User: How does this antibody Fv sit on its target, a YlxR family protein from Ornithinimicrobium, or possibly one domain of it?

Target: MLLRVVARRDEATGRWILRPDERRRGAGRGAYVHPDPQCLQTAIARRAFGRALRLPAGSQTDASAVQERLEQQQE

Starting design: VH: EVQLVQSGAEVKKPGESLKISCKASGYTSKLYYIGWVRQMPGKGLEWMGIIILYKLNTRYSPSFQGQVTISADKSISTAYLQWSSLKASDTAMYYCARGLLTILAFDYWGQGTLVTVSS VL: DIQMTQSPSSLSASVGDRVTITCQASQDVGTFLNWYQQKPGKAPKLLIYDANVLHTGVPSRFSGSGSGTDFTLTISSLQPEDIATYYCQQSNYDSPSTFGQGTKVEIK

Modelled complex:
Amino acid sequence: MLLRVVARRDEATGRWILRPDERRRGAGRGAYVHPDPQCLQTAIARRAFGRALRLPAGSQTDASAVQERLEQQQE
Amino acid sequence: EVQLVQSGAEVKKPGESLKISCKASGYTSKLYYIGWVRQMPGKGLEWMGIIILYKLNTRYSPSFQGQVTISADKSISTAYLQWSSLKASDTAMYYCARGLLTILAFDYWGQGTLVTVSS
Amino acid sequence: DIQMTQSPSSLSASVGDRVTITCQASQDVGTFLNWYQQKPGKAPKLLIYDANVLHTGVPSRFSGSGSGTDFTLTISSLQPEDIATYYCQQSNYDSPSTFGQGTKVEIK
Repeated sequence: MLLRVVARRDEATGRWILRPDERRRGAGRGAYVHPDPQCLQTAIARRAFGRALRLPAGSQTDASAVQERLEQQQE
Repeated sequence: EVQLVQSGAEVKKPGESLKISCKASGYTSKLYYIGWVRQMPGKGLEWMGIIILYKLNTRYSPSFQGQVTISADKSISTAYLQWSSLKASDTAMYYCARGLLTILAFDYWGQGTLVTVSS
Repeated sequence: DIQMTQSPSSLSASVGDRVTITCQASQDVGTFLNWYQQKPGKAPKLLIYDANVLHTGVPSRFSGSGSGTDFTLTISSLQPEDIATYYCQQSNYDSPSTFGQGTKVEIK
């Protein structure tokens, strides 16, 4: 039902790379999103991942891997 | 590799209807949106609205709400911009552009469709 | 509606000059601010998204900065091929998107 998403900081760019955690075994705090394109877009537009994952204020995220996961589901 | 190919230039009279198209070709993500942007002669860019290809839901600029219709046929990766009754003030260049759901920006643009409306 | 105001409306600079264009939003847009380049007779091209992320293939002399309401596009060393009109765009999901009025850059 909900997809768990975890983050890793990319040291080269300072951005936070979001990845789906299907088995819920990834370390650290998780964020949870309905696996629906509209919910993903809303979460990105409102910076919900940063808040849910407790990232530093003003953090930028890269959700491309999460989008790829949703595209696989839409097949 | 990804291209947005727009339908050709149009010369119309006031009161006529028009539907112009924007076809995405090459490899593209399944989850994207198409936006339409107007540029009147010698003027800047105006955001008209978008259609999200997943559920075909639309969002319009207030300036264009009720003035145009944005639609799409996702089976052929094509979006449309449509007028029921053209006005001379609709004379402009019309661009379509694509964005991914994870990037809130237009990363690929069509070549533009010039629409000329005159008596 | 969120109004986007660019400054200046036009500028002339020499090859090699540092060029700065500003964009001010009437409301806080976070980092949802993009920059586009439009050369005469051509479609716009994305330069920078999310305030400061350089789009693929864009020369590194272009950079963006800012958040909230005040944003800057910088060309560190102006080149002849940078003659164009530059537009900012806010893409806040909760409001219809808007472009700035454009900044025309010329070589003197």

Model: All structures and binding effects here come from computer models, not measurements. Numbering is sequential along each chain; HC and LC mark the antibody's heavy and light chains, and unmarked residues are the target's.

HC L31 and HC T102 lie between two target helices, one carrying P37 and I44, the other Q67 and L70. LC F32 rests against A45 and loop residue R47, while LC CDR2 reaches strand residues R15 and Q60.

User: Briefly, what does HC I52Q + HC L101W + LC D50W do to predicted binding?

Model: It impairs it, and no reliable pose emerges. HC I52 only grazes the target, but HC L101 packs against P37, and LC D50 pairs with R47 and hydrogen-bonds to Q60. Tryptophan may crowd either site, and cannot replace the salt bridge.

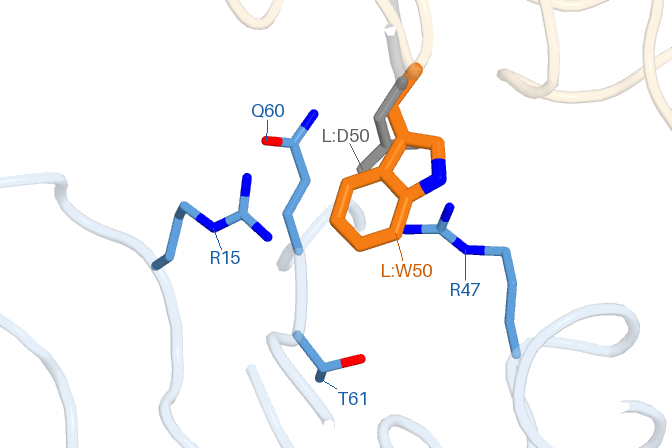
LC D50W near R15, R47 and Q60, with the old side chain gray, the new orange and target residues blue. Dashes in these pictures mark polar contacts in a single prediction; only those that persist from model to model count as bonds in the text.

User: What's the predicted effect of LC S95K?

Model: Neutral. Neither side chain at this CDR3 position keeps contact with the target. The starting design stays.

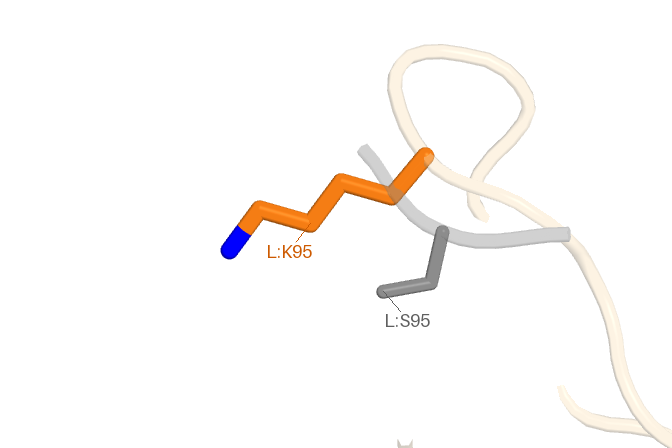
LC S95K, with no target residue close enough to draw.

User: Does HC S29N + HC Y54N + LC F32V gain or lose predicted affinity?

Model: It loses affinity, and its placement is uncertain. HC S29 normally hydrogen-bonds to Q67 and E71. The mutations also remove rings covering P37 and Q74 (HC Y54) and A45 and R47 (LC F32), probably costing packing.

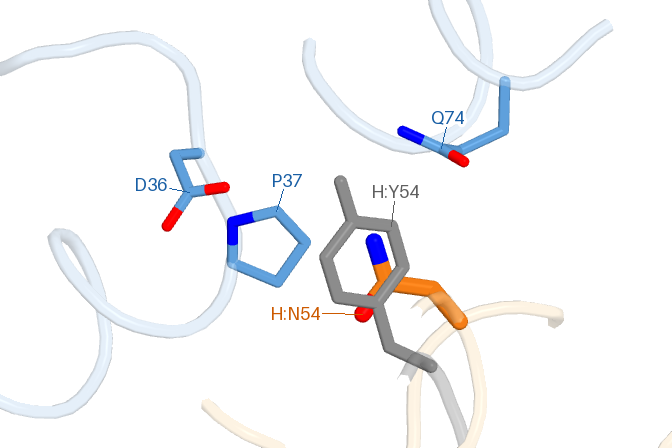
HC Y54N near D36, P37 and Q74.

User: Is the modelled effect of HC K55N + LC G30Y positive, negative or null?

Model: Positive, making this the best design so far. HC K55 merely brushes D36, whereas asparagine hydrogen-bonds to Q38. In LC CDR1, tyrosine adds packing against R47, whose flat, charged end suits an aromatic partner. LC D50 also gains a salt bridge to R15. Either mutation could be responsible.

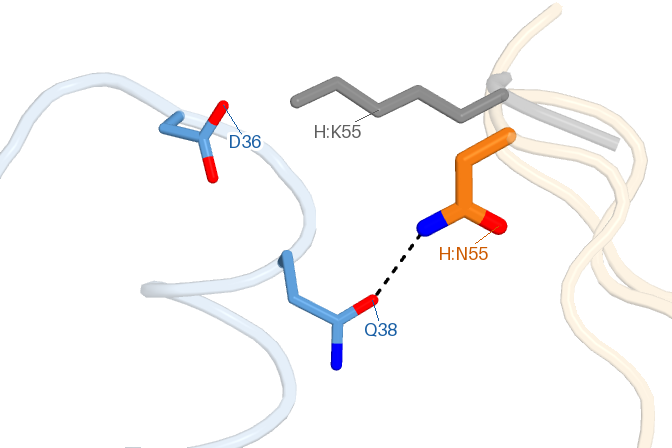
HC K55N near D36 and Q38.

User: What's expected of HC K30M + LC Y30R + LC Y93Q against that design?

Model: Binding is likely much impaired, with no dependable pose. HC K30 has no steady contact to lose here, but arginine at LC 30 may repel R47, and glutamine removes the LC Y93 ring from Q41 and A45.

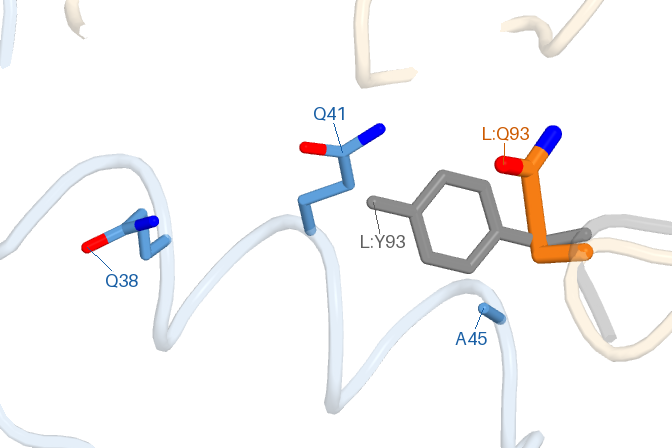
LC Y93Q near Q38, Q41 and A45.

User: And HC Y54Q + LC D94Y, briefly?

Model: Predicted binding falls sharply, and the complex cannot be modelled confidently. The ring over P37 and Q74 goes, as does the acid pairing LC 94 with R46. Their effects cannot be separated.

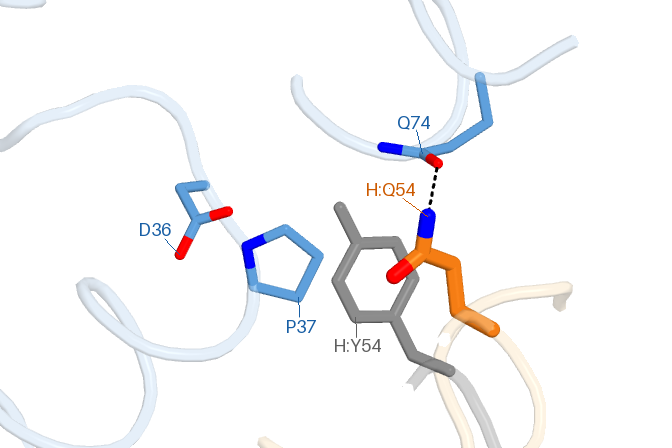
HC Y54Q near D36, P37 and Q74.

User: What's the effect of HC T102V + LC D94L?

Model: Positive, by prediction, and both carry forward. In HC CDR3, valine gives up threonine's side-chain hydrogen bond to Q67 but keeps the backbone bond and the packing against L40, I44, A63 and Q67. That largely nonpolar pocket plausibly prefers methyl to hydroxyl. LC L94 trades the R46 salt bridge for packing on A45 and R46, while LC Y93 leaves A45.

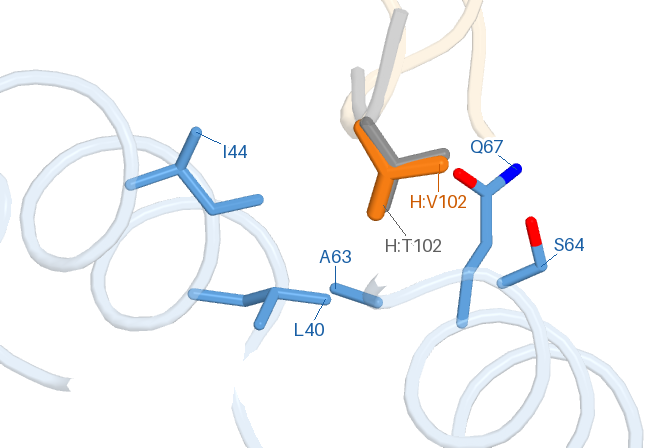
HC T102V among L40, I44, A63 and Q67.

User: Does HC L101F + LC D50G + LC Y93R gain or lose affinity?

Model: It is predicted to lose a great deal, with no trustworthy pose. Glycine cannot pair with R15 as LC D50 does. Phenylalanine may fit poorly against P37, and arginine replaces the ring on Q41 with a charge near an arginine-rich patch.

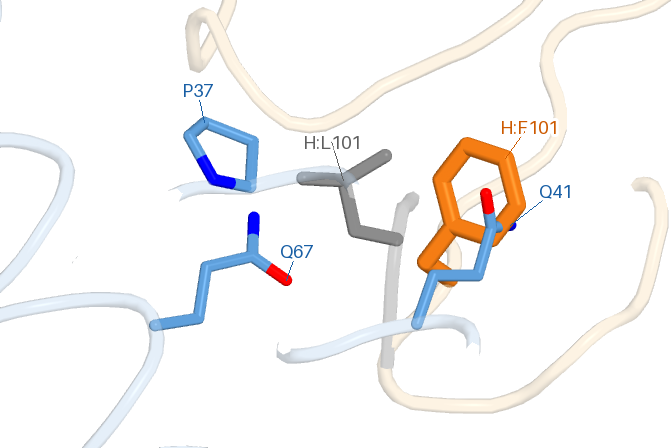
HC L101F laid onto the earlier design's pose, near P37, Q41 and Q67.

User: Is HC Y33S + LC T31S + LC N52Y positive, negative or null?

Model: Negative for computed affinity. HC 33 loses its light touch on Q41. LC S31 adds a hydrogen bond to Q60, and LC Y52 keeps one while packing on R15 and Q60. However, LC D50 loses one to Q60, so the new contacts may displace a better arrangement.

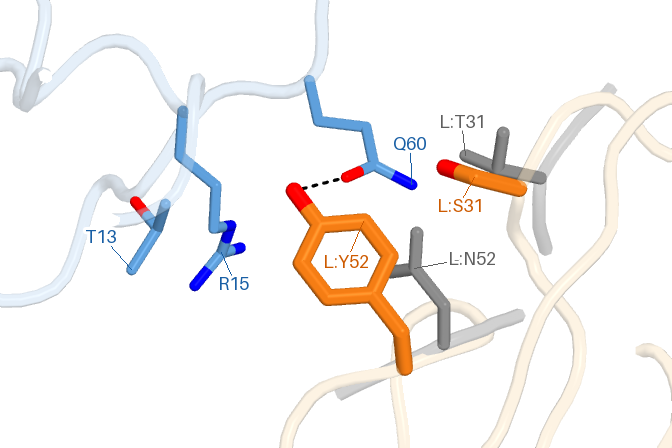
LC N52Y and LC T31S near T13, R15 and Q60.

User: How should HC I52A compare with the best design so far?

Model: Binding is likely improved, so it is kept. This CDR2 isoleucine only skims Q41, and alanine makes no steady contact. HC Y33 now packs against Q41, suggesting that the smaller side chain makes room for it.

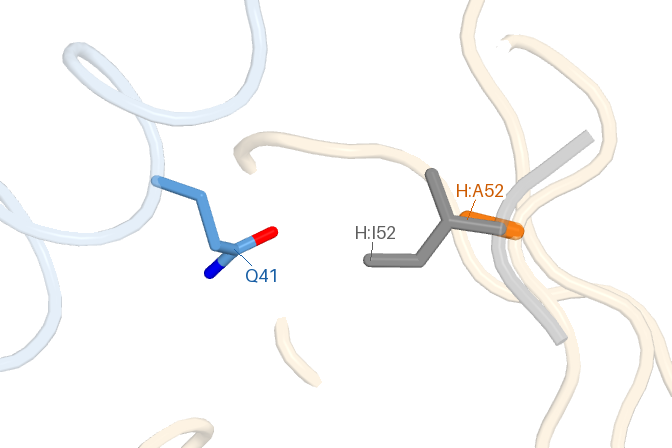
HC I52A near Q41.

User: Briefly, LC N52P + LC Y93N and predicted binding?

Model: They impair it greatly, leaving the pose unresolved. Proline lacks the amide with which LC N52 bonds to Q60 and may distort the loop. Asparagine offers Q41 less packing surface than tyrosine.

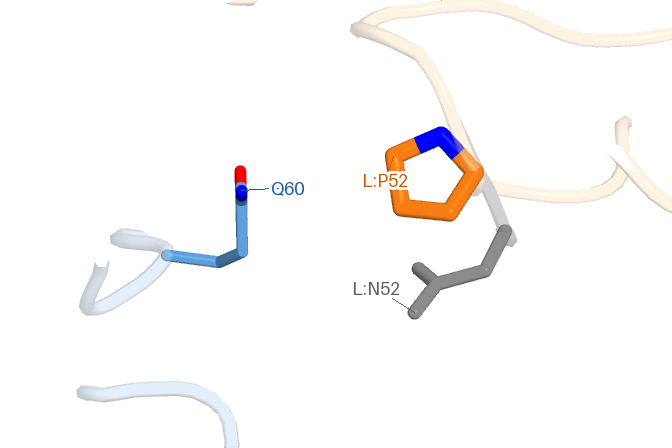
LC N52P near Q60.

User: What's the predicted effect of HC L100Q + HC V102T + HC I103Q?

Model: Strongly negative. Threonine regains its Q67 hydrogen bond but loses L40, and LC F32 shifts from R47 to I44. HC 100 and HC 103 make little or no target contact before or after, so the glutamines might instead unsettle CDR3 itself.

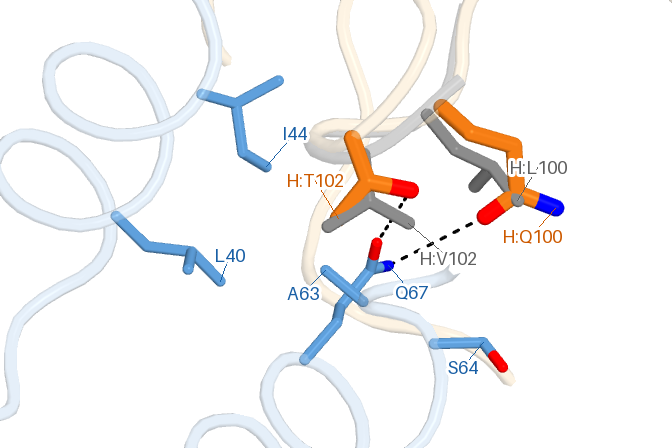
HC V102T and HC L100Q, with L40, I44, A63 and Q67.

User: Does HC L31Y + LC N92R + LC Y93F gain or lose modelled affinity?

Model: It loses affinity. HC Y31 keeps P37, L70 and E71 but drops Q74 and the backbone bond to Q67. LC 92 loses its faint touch on A45, and LC F93, HC Y33 and HC L101 all leave Q41. Loosening along that helix may explain it.

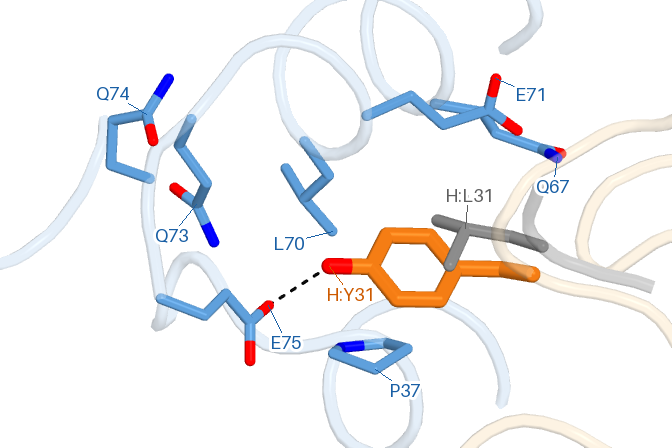
HC L31Y near P37, Q67, L70 and E71.

User: Is HC K30R + LC F32L positive, negative or null?

Model: Markedly negative in the predictions. Neither residue at HC 30 makes steady contact. LC L32 retains A45 but loses R47, suggesting that the ring matters, although HC L31 also loses its backbone bond to Q67.

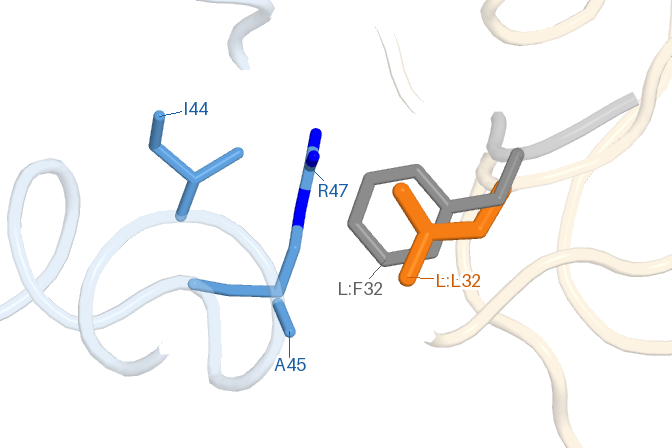
LC F32L near I44, A45 and R47.

User: What's the expected outcome of HC L31F + HC L53T + LC S95K?

Model: Likely improved binding, and all three are kept. HC F31 packs on nonpolar P37 and L70, giving up leucine's contacts with Q67, E71 and Q74, while HC K30 settles against E71. HC 53 and LC 95 stay off the target, and LC S95K alone was neutral earlier. The ring may suit this patch, but the contacts don't clearly explain the gain.

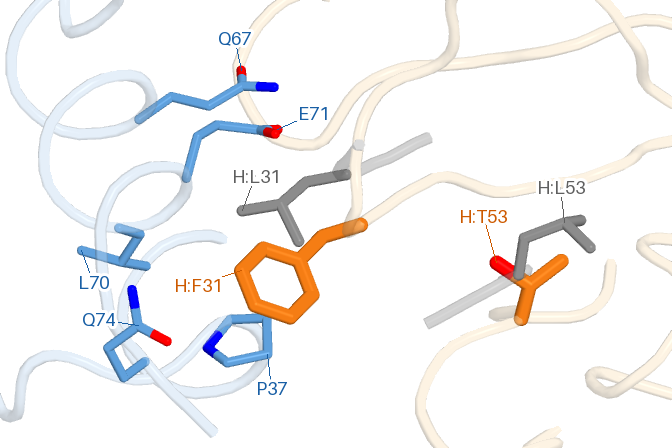
HC L31F and HC L53T, with P37, Q67, L70 and E71.

User: Briefly, what does HC S29Y + LC F32D + LC L94Y do?

Model: It severely impairs predicted binding, and no convincing pose appears. Bulky tyrosines replace the serine bonded to E71 and the leucine on A45. Aspartate might attract R47, but cannot supply the packing of LC F32.

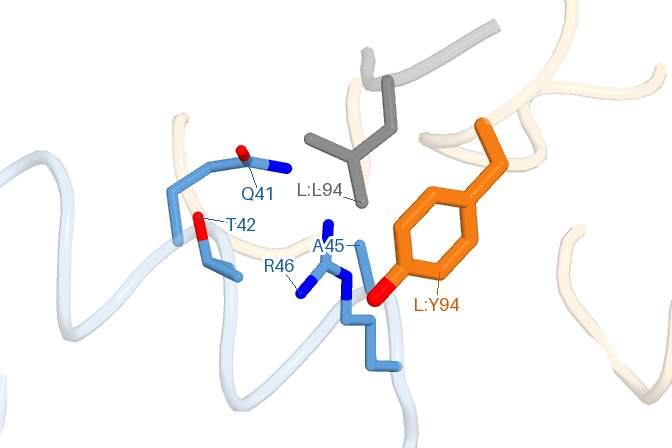
LC L94Y laid onto the earlier design's pose, near Q41, A45 and R46.

User: The predicted effect of HC Y33H + LC Y30V + LC Y93L?

Model: Negative. LC L93 still packs on Q41, but HC H33 hardly reaches it, and LC V30 only brushes R47. LC T31 and LC D50 turn to R47, from Q60 and R15 respectively, apparently without making up for the lost aromatic packing.

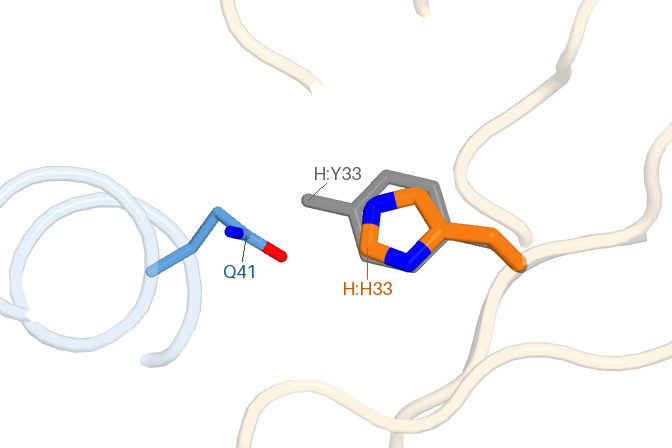
HC Y33H near Q41.

User: Which design is best overall?

Model: The one carrying HC L31F + HC I52A + HC L53T + HC K55N + HC T102V + LC G30Y + LC D94L + LC S95K. It has a confidently modelled interface and is predicted to bind far better than the start.

Final design: VH: EVQLVQSGAEVKKPGESLKISCKASGYTSKFYYIGWVRQMPGKGLEWMGIIATYNLNTRYSPSFQGQVTISADKSISTAYLQWSSLKASDTAMYYCARGLLVILAFDYWGQGTLVTVSS VL: DIQMTQSPSSLSASVGDRVTITCQASQDVYTFLNWYQQKPGKAPKLLIYDANVLHTGVPSRFSGSGSGTDFTLTISSLQPEDIATYYCQQSNYLKPSTFGQGTKVEIK

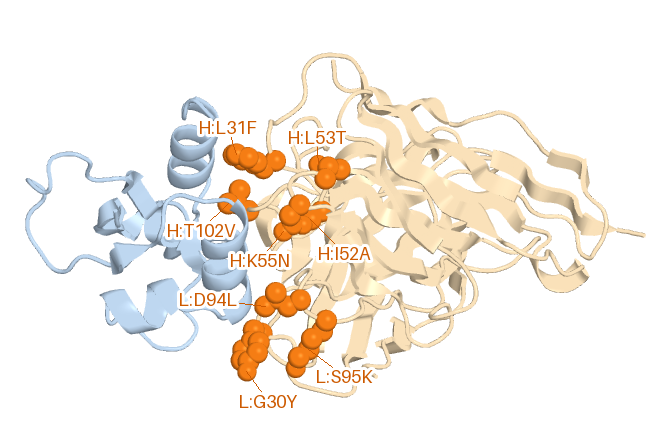
The whole final complex, with the target pale blue, the binder pale orange and side chains differing from the start as orange spheres.

User: What does this target want from a binder?

Model: The predictions favor nonpolar packing on its helices: valine at HC 102 against L40, I44 and A63, phenylalanine at HC 31 and leucine at HC 101 around P37, and leucine at LC 94 on A45. They favor rings at LC 30 and LC 32 against R47, and tyrosines at HC 33 and LC 93 on Q41 and at HC 54 on P37. Polar partners suit the edges: LC D50 for R15 and Q60, LC N52 for Q60, and HC S29 for E71.

They disfavor designs that strip those rings, lose the LC 50 acid, make HC CDR3 more polar, or put aromatics at HC 101 or LC 94. Most of this rests on combined mutations; the only isolated gain favors a small alanine at HC 52.